# Side-chain substitutions in a minibinder against a Sel1 repeat protein

The site on this Sel1 repeat family protein from Pseudomonadota poses a mixed chemical problem. A binder must cover a nonpolar, largely helical surface while accommodating the acidic and basic side chains around it. The starting design is a 74-residue minibinder with three helices. All structures and changes in binding described here come from computation, and none has been measured.

Target sequence: MKLKILYFFLLYGVISHTLSDTVCSNFEECRERAESGDVSSQMELGMRFANGDGINKDLSKANAWFLEAAKQGNIDGMFNIGVSYQTGSGVQKDHKEAVEWYQKASKRGHGKASLLLGDLFFKGEDVLHDEKKGTMAYLYYRLADSQGNKEAMKIVEIIHSNMPEIEKMKSDQLFSLFIQEW

Starting binder sequence: DFIEEIKELFKKFKAAREKMKNNGGNDEDKKEYKKVKEELKRLIVEQRNKGDGDSSIFLFALYLLIDVIDAIVE

Backbone model:
């Protein structure tokens, strides 16, 4: 323990990268740890089932493990479930469920989830007015930009560089209200 | 060039919005505003469907901007 900590501080960039990058070494170890509640192993198993990595691909089992990780607050698990509902991967496609799961991830700072929320609100059939869906998309893209998403940054930059000063000030107020409800 | 055409129509959109605001939102100004807005949105969508990556992102961002500006009117 002390020697690993010492090497970590002295050789951080070199030695720490040669230590295990895998959560678990084999499927049975991964499964046992995941069943014991280890979030990293739950995510690892979910990813292996999703990709068919060393086992037969099984999207339903992937989602079950992502759900267990998400119940413990794993943000990537929440995001992955959202993707599965958006695409119908291992579950029946359900845009409302996708929105709910993306919102959970977005509230935890997941920039990609916020970007996809903007996409879903822009294309969603449950928006009452066409003008409102573009505004909601803008607000979610601005949130995604604030969370480090580079695709959203490009969109927001173009919008703001073409927006008159008074409208920019009002849009800042609108975003502040949006964030307060977030 | 197509981008310049959209930029000129966007100027008309902003001018129509300002006229509507300055005149208290009378029916004629509202009708002109809506007409210019819909023409601009139609042209953006048409050209985005033909577009490549960079032009497509610019056109999408401009479409969103039109919606944001419109929402602020209300």

Binder helix 3 lies across target F122, Y138, Y141, I155, I158 and I159, while helices 1 and 2 approach target E167 and E131, respectively. Each mutant is made from the running best and compared with it. Substitutions always refer to the binder, and residues numbered above 74 always belong to the target.

## 1. F58L/F60M

On helix 3, binder F58 rests against target I158, and F60 against F122, Y141 and I155. The mutant is predicted to bind far worse. M60 keeps the same partners, but L58 only grazes I158. Removing both rings may leave the nonpolar surface poorly covered, although the loss cannot be assigned to either substitution.

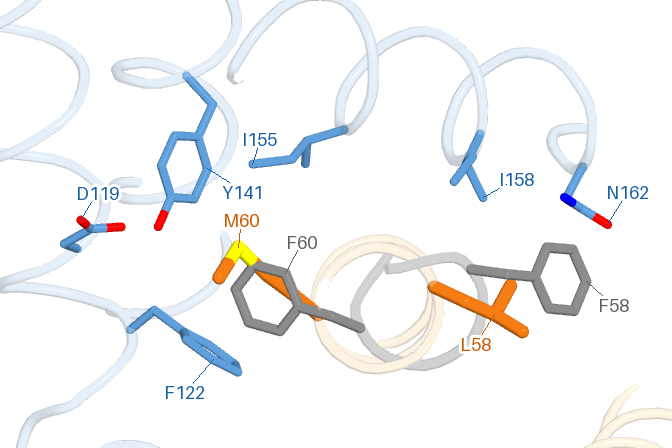
Binder F58L/F60M near target F122, Y141, I155 and I158, with old side chains in gray, new ones in orange and target residues in blue. Dashes in these pictures mark polar contacts in a single prediction; the discussion ignores those that don't recur across predictions.

## 2. F60I/D67N

This mutant changes F60 together with D67, which sits farther along helix 3, touches target E131 and hydrogen-bonds to G134 and T135. Predicted binding is essentially unchanged. I60 retains the phenylalanine's partners, whereas N67 contacts only G134. A branched aliphatic group appears acceptable at position 60, unless the two substitutions offset each other.

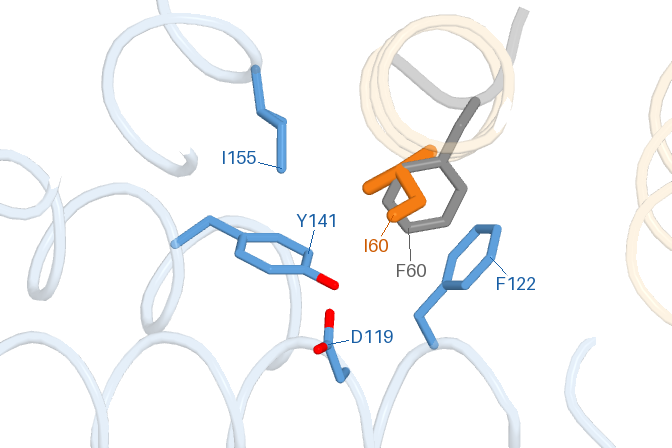
Binder F60I beside target D119, F122, Y141 and I155.

## 3. I57M

Binder I57, early in helix 3, contacts target I155. The prediction puts the mutant level with the running best. Methionine reaches K154 and I158 as well, but the wider reach of this flexible side chain brings no evident benefit.

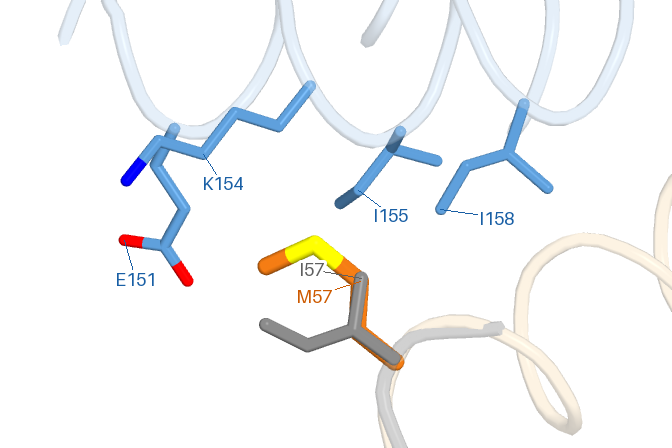
Binder I57M beside target E151, K154, I155 and I158.

## 4. R17H/A71F

Binder R17 on helix 1 forms a salt bridge with target E167, and A71 at the end of helix 3 touches T135. The pair is predicted to strengthen binding and is carried forward as the running best. H17 hydrogen-bonds to E167, while F71 extends over K132, T135 and L174. The ring plausibly buries surface that alanine cannot reach, though its contribution is not separated from that of histidine.

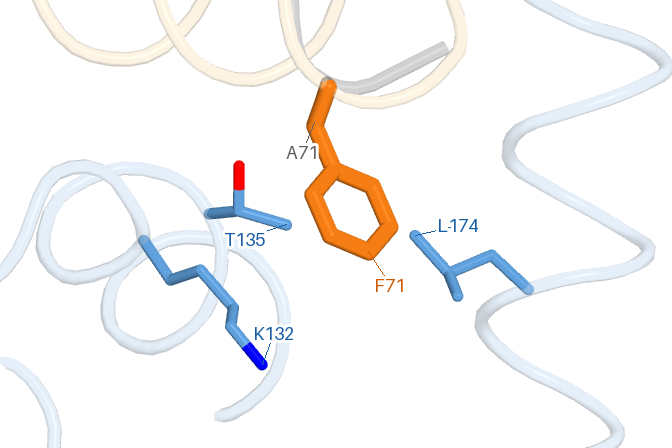
Binder A71F beside target K132, T135 and L174.

## 5. R48Y

Binder R48 on helix 2 has no persistent contact with the target. The mutant comes out ahead in the prediction and becomes the running best. Y48 lies against target M1 and K2 and hydrogen-bonds to the K2 backbone. Binder Y63 also gains packing and a hydrogen bond at V127, and binder K37 pairs with E131. Tyrosine probably suits the target's N-terminal loop because it offers both a flat packing surface and a hydroxyl group.

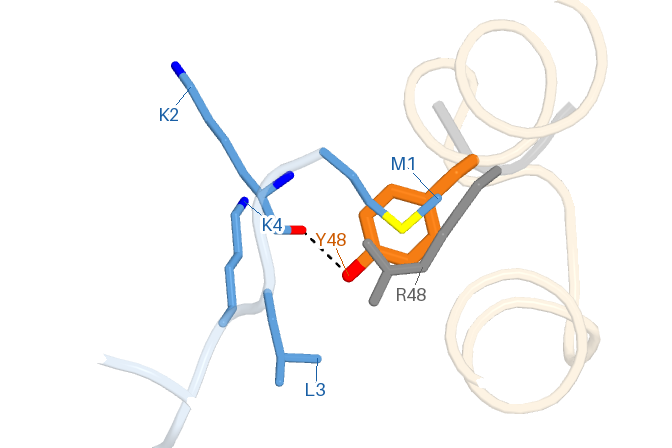
Binder R48Y beside target M1, K2, L3 and K4.

## 6. F58Y/I69L

On helix 3, F58 contacts target I158, while I69 only brushes P164 and E167. The substitutions make no appreciable difference to predicted binding. Y58 preserves the I158 contact, and L69 settles against E167. Binder H17, K37 and Y63 lose polar contacts, so these may be dispensable or offset by new packing.

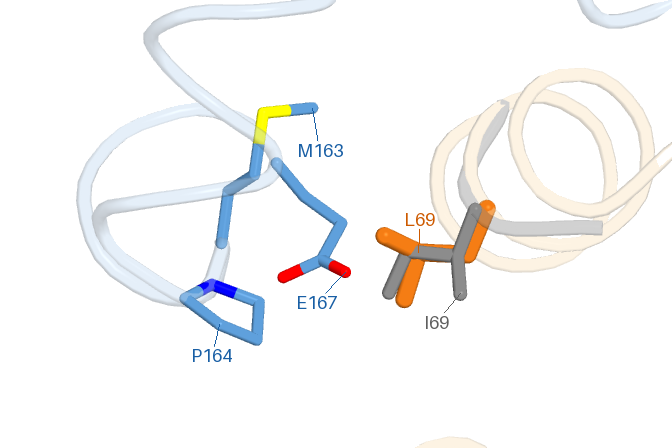
Binder I69L beside target M163, P164 and E167.

## 7. F58Y

Here the phenylalanine next to target I158 is replaced on its own. The mutant is predicted to bind about as well as the running best. The ring still meets I158, and the added hydroxyl finds no hydrogen-bond partner on the target. Together with mutant 6, this suggests that I69L is also close to neutral.

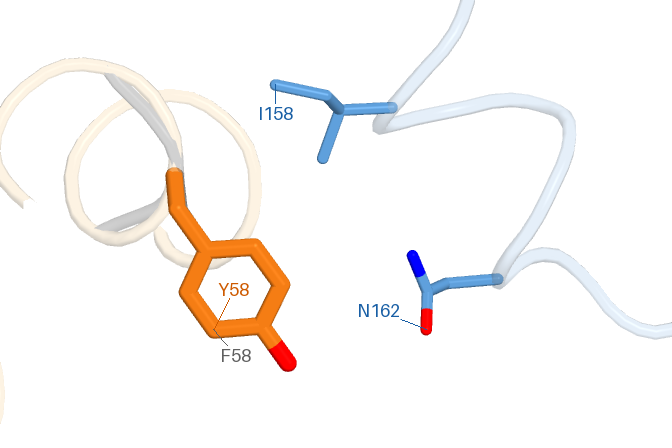
Binder F58Y beside target I158 and N162.

## 8. I44L/L64M

Binder I44 on helix 2 grazes target M1, while L64, in the middle of helix 3, sits among F122, G134, Y141 and I159. These substitutions are predicted to weaken binding greatly. L44 makes no lasting target contact. M64 gains A137 and Y138 but leaves F122, and binder F60 loses I155. The longer, unbranched methionine may disturb the central packing, although I44L could also contribute.

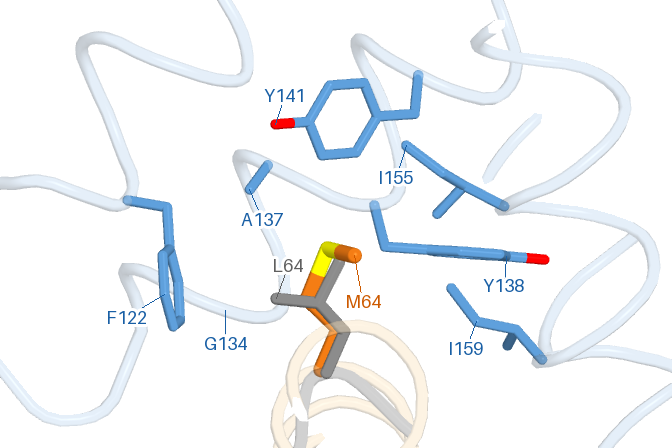
Binder L64M among target F122, G134, A137, Y138, Y141 and I159.

## 9. Y63Q

Binder Y63 on helix 3 covers target M1, F122 and V127 and hydrogen-bonds to the V127 backbone. With glutamine, the design falls behind in the prediction. Q63 keeps only F122. The likely cost is the broad ring surface, since mutant 6 loses the same hydrogen bond without a penalty.

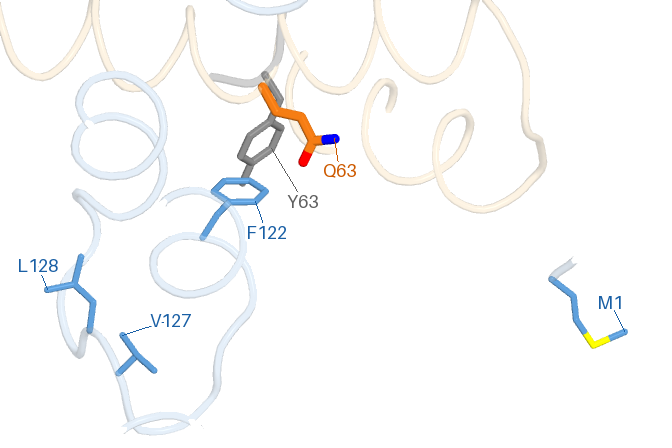
Binder Y63Q beside target M1, F122, V127 and L128.

## 10. D67Q

Binder D67 lies against target E131 and G134, and its main chain hydrogen-bonds to T135. Predicted binding holds steady. Q67 packs against G134 and hydrogen-bonds to its backbone, while binder K37 loses its salt bridge and Y63 loses V127. As in mutant 2, removing a negative charge near E131 yields no net gain.

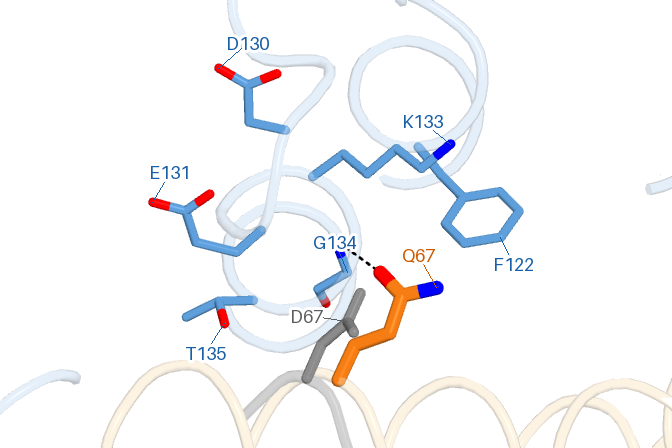
Binder D67Q beside target D130, E131, G134 and T135.

## 11. F10Q

Binder F10 on helix 1 makes only glancing contact with target N162. The mutant is predicted to bind worse. Q10 is equally marginal, and the accompanying loss of binder Y63's contact with V127 also occurs in neutral mutant 10. The contacts therefore do not explain the result. Phenylalanine may instead support the binder's own helix packing.

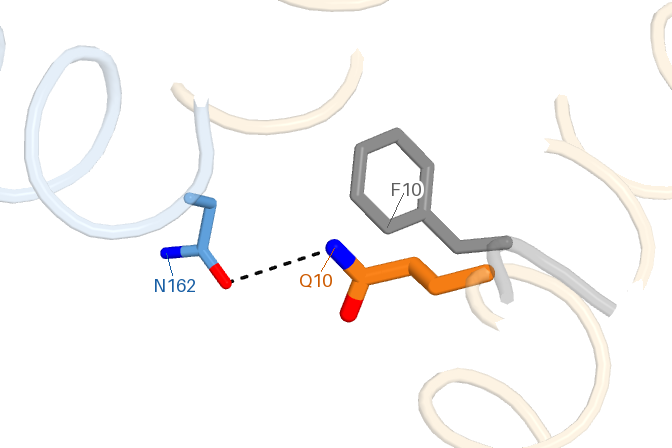
Binder F10Q beside target N162.

## 12. F58Y/F60K

In the running best, F58 contacts target I158, and F60 spans target M1, L3, F122, Y141 and I155. This combination comes out behind in the prediction. Y58 keeps I158. K60 forms a salt bridge with D119 and a hydrogen bond with Y141, and still touches F122, but gives up M1, L3 and I155. Because F58Y alone is neutral, lysine is the probable cause: its polar bonds apparently cannot repay the lost packing and the cost of partly burying a charge.

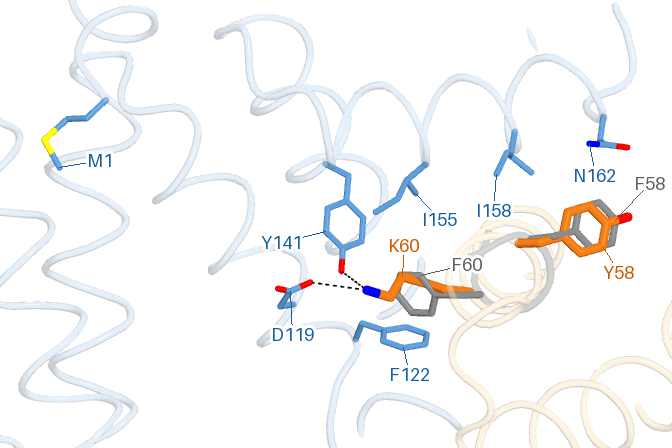
Binder F58Y/F60K near target M1, D119, F122, Y141, I155 and I158.

## 13. F58W

The F58 ring, which rests on target I158, is enlarged to tryptophan. Binding is predicted to stay about the same. W58 only skims I158 and N162, suggesting that this position tolerates extra bulk but contributes little through tight packing.

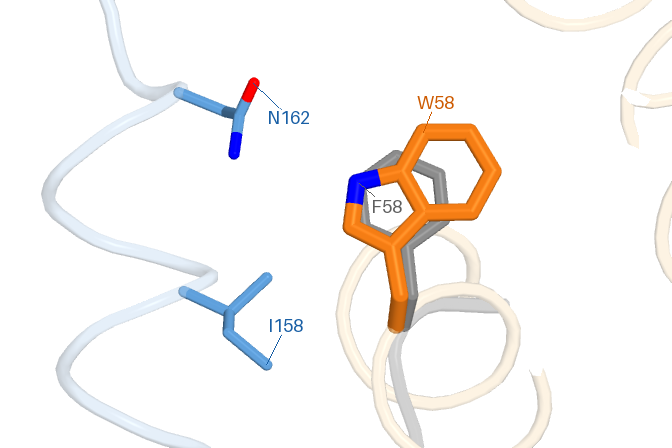
Binder F58W beside target I158 and N162.

## 14. F60E

Glutamate replaces F60 in its pocket of target M1, L3, F122, Y141 and I155. The substitution is predicted to weaken binding. E60 keeps F122 and Y141 and hydrogen-bonds to the latter, but it loses the other partners and lies near the negative charge of D119. Since lysine also fares poorly, the main problem is probably charge of either sign in a nonpolar pocket.

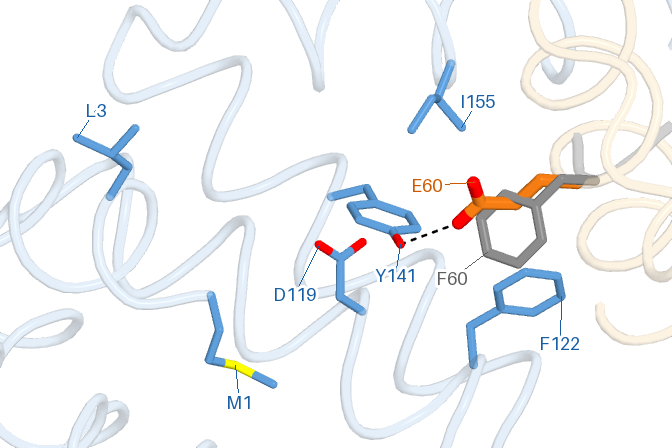
Binder F60E beside target M1, L3, D119, F122, Y141 and I155.

## 15. L59Y/D67V

On helix 3, L59 has no regular target partner, while D67 contacts E131, G134 and T135. The prediction places this mutant behind the running best. Y59 remains off the interface, and V67 touches E131 and G134 without the main-chain hydrogen bond to T135. That bond is also absent in neutral mutant 10. Valine's modest helix propensity or crowding by tyrosine within the binder could be responsible, but neither is isolated.

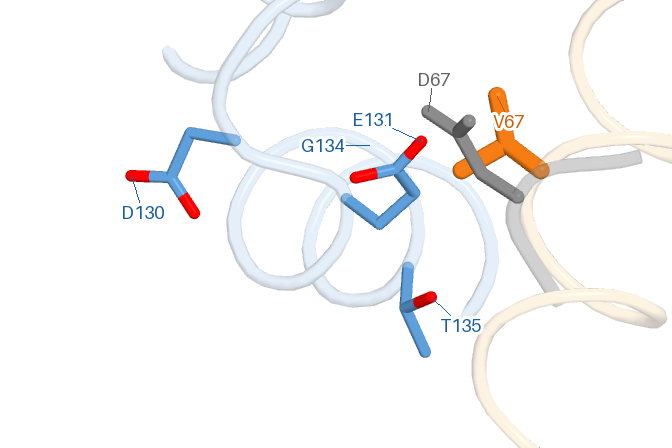
Binder D67V beside target D130, E131, G134 and T135.

## 16. F10W/L59P

Binder F10 on helix 1 lightly touches target N162, and L59 on helix 3 makes no stable target contact. The mutant is predicted to bind worse. W10 now packs against N162, P59 stays off the interface, and binder K14 loses P164. Proline lacks a backbone NH and may distort the main binding helix, although tryptophan could share the responsibility.

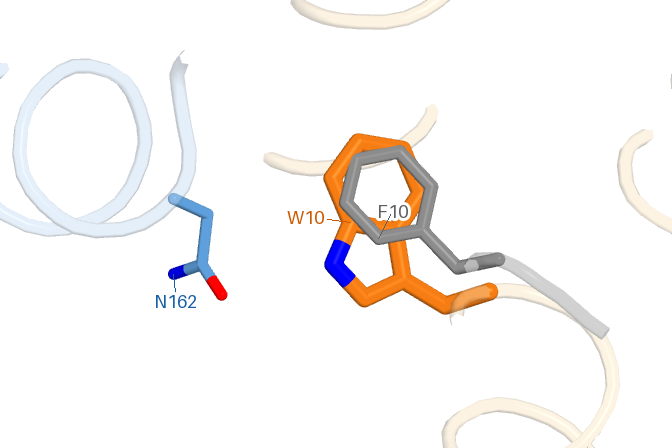
Binder F10W beside target N162.

## Final design and requirements of the site

The best design overall is mutant 5, which carries R17H/R48Y/A71F. It is predicted to bind far better than the starting design, and its interface is modelled with confidence.

Final binder sequence: DFIEEIKELFKKFKAAHEKMKNNGGNDEDKKEYKKVKEELKRLIVEQYNKGDGDSSIFLFALYLLIDVIDFIVE

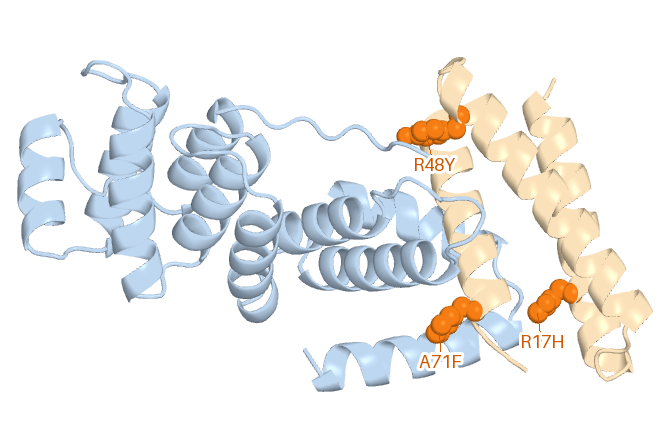
The final complex, with the target in pale blue, the binder in pale orange and side chains that differ from the start as orange spheres.

The predictions favor a nonpolar face on binder helix 3. F60 and L64 cover target F122 and Y141, while A61, L65 and V68, left unvaried here, extend the contact to I158, I159, M163 and Y138. Position 60 appears to need a hydrophobic side chain, with phenylalanine retained and isoleucine tolerated alongside D67N. Leucine is the safer choice at position 64.

Around this core, the predictions favor aromatic groups: binder Y48 against the target's N-terminus, Y63 over target M1, F122 and V127, and F71 against K132, T135 and L174, the last supported only together with H17 facing E167. There is more latitude at binder position 57 (isoleucine or methionine), 58 (phenylalanine, tyrosine or tryptophan) and 67 (aspartate or an amide).

The predictions disfavor charge at binder position 60, even with a salt bridge available, and glutamine in place of the rings at 10 and 63. Paired substitutions also argue for caution with F58L/F60M, I44L/L64M, L59Y/D67V and F10W/L59P, the last of which puts proline in the binding helix.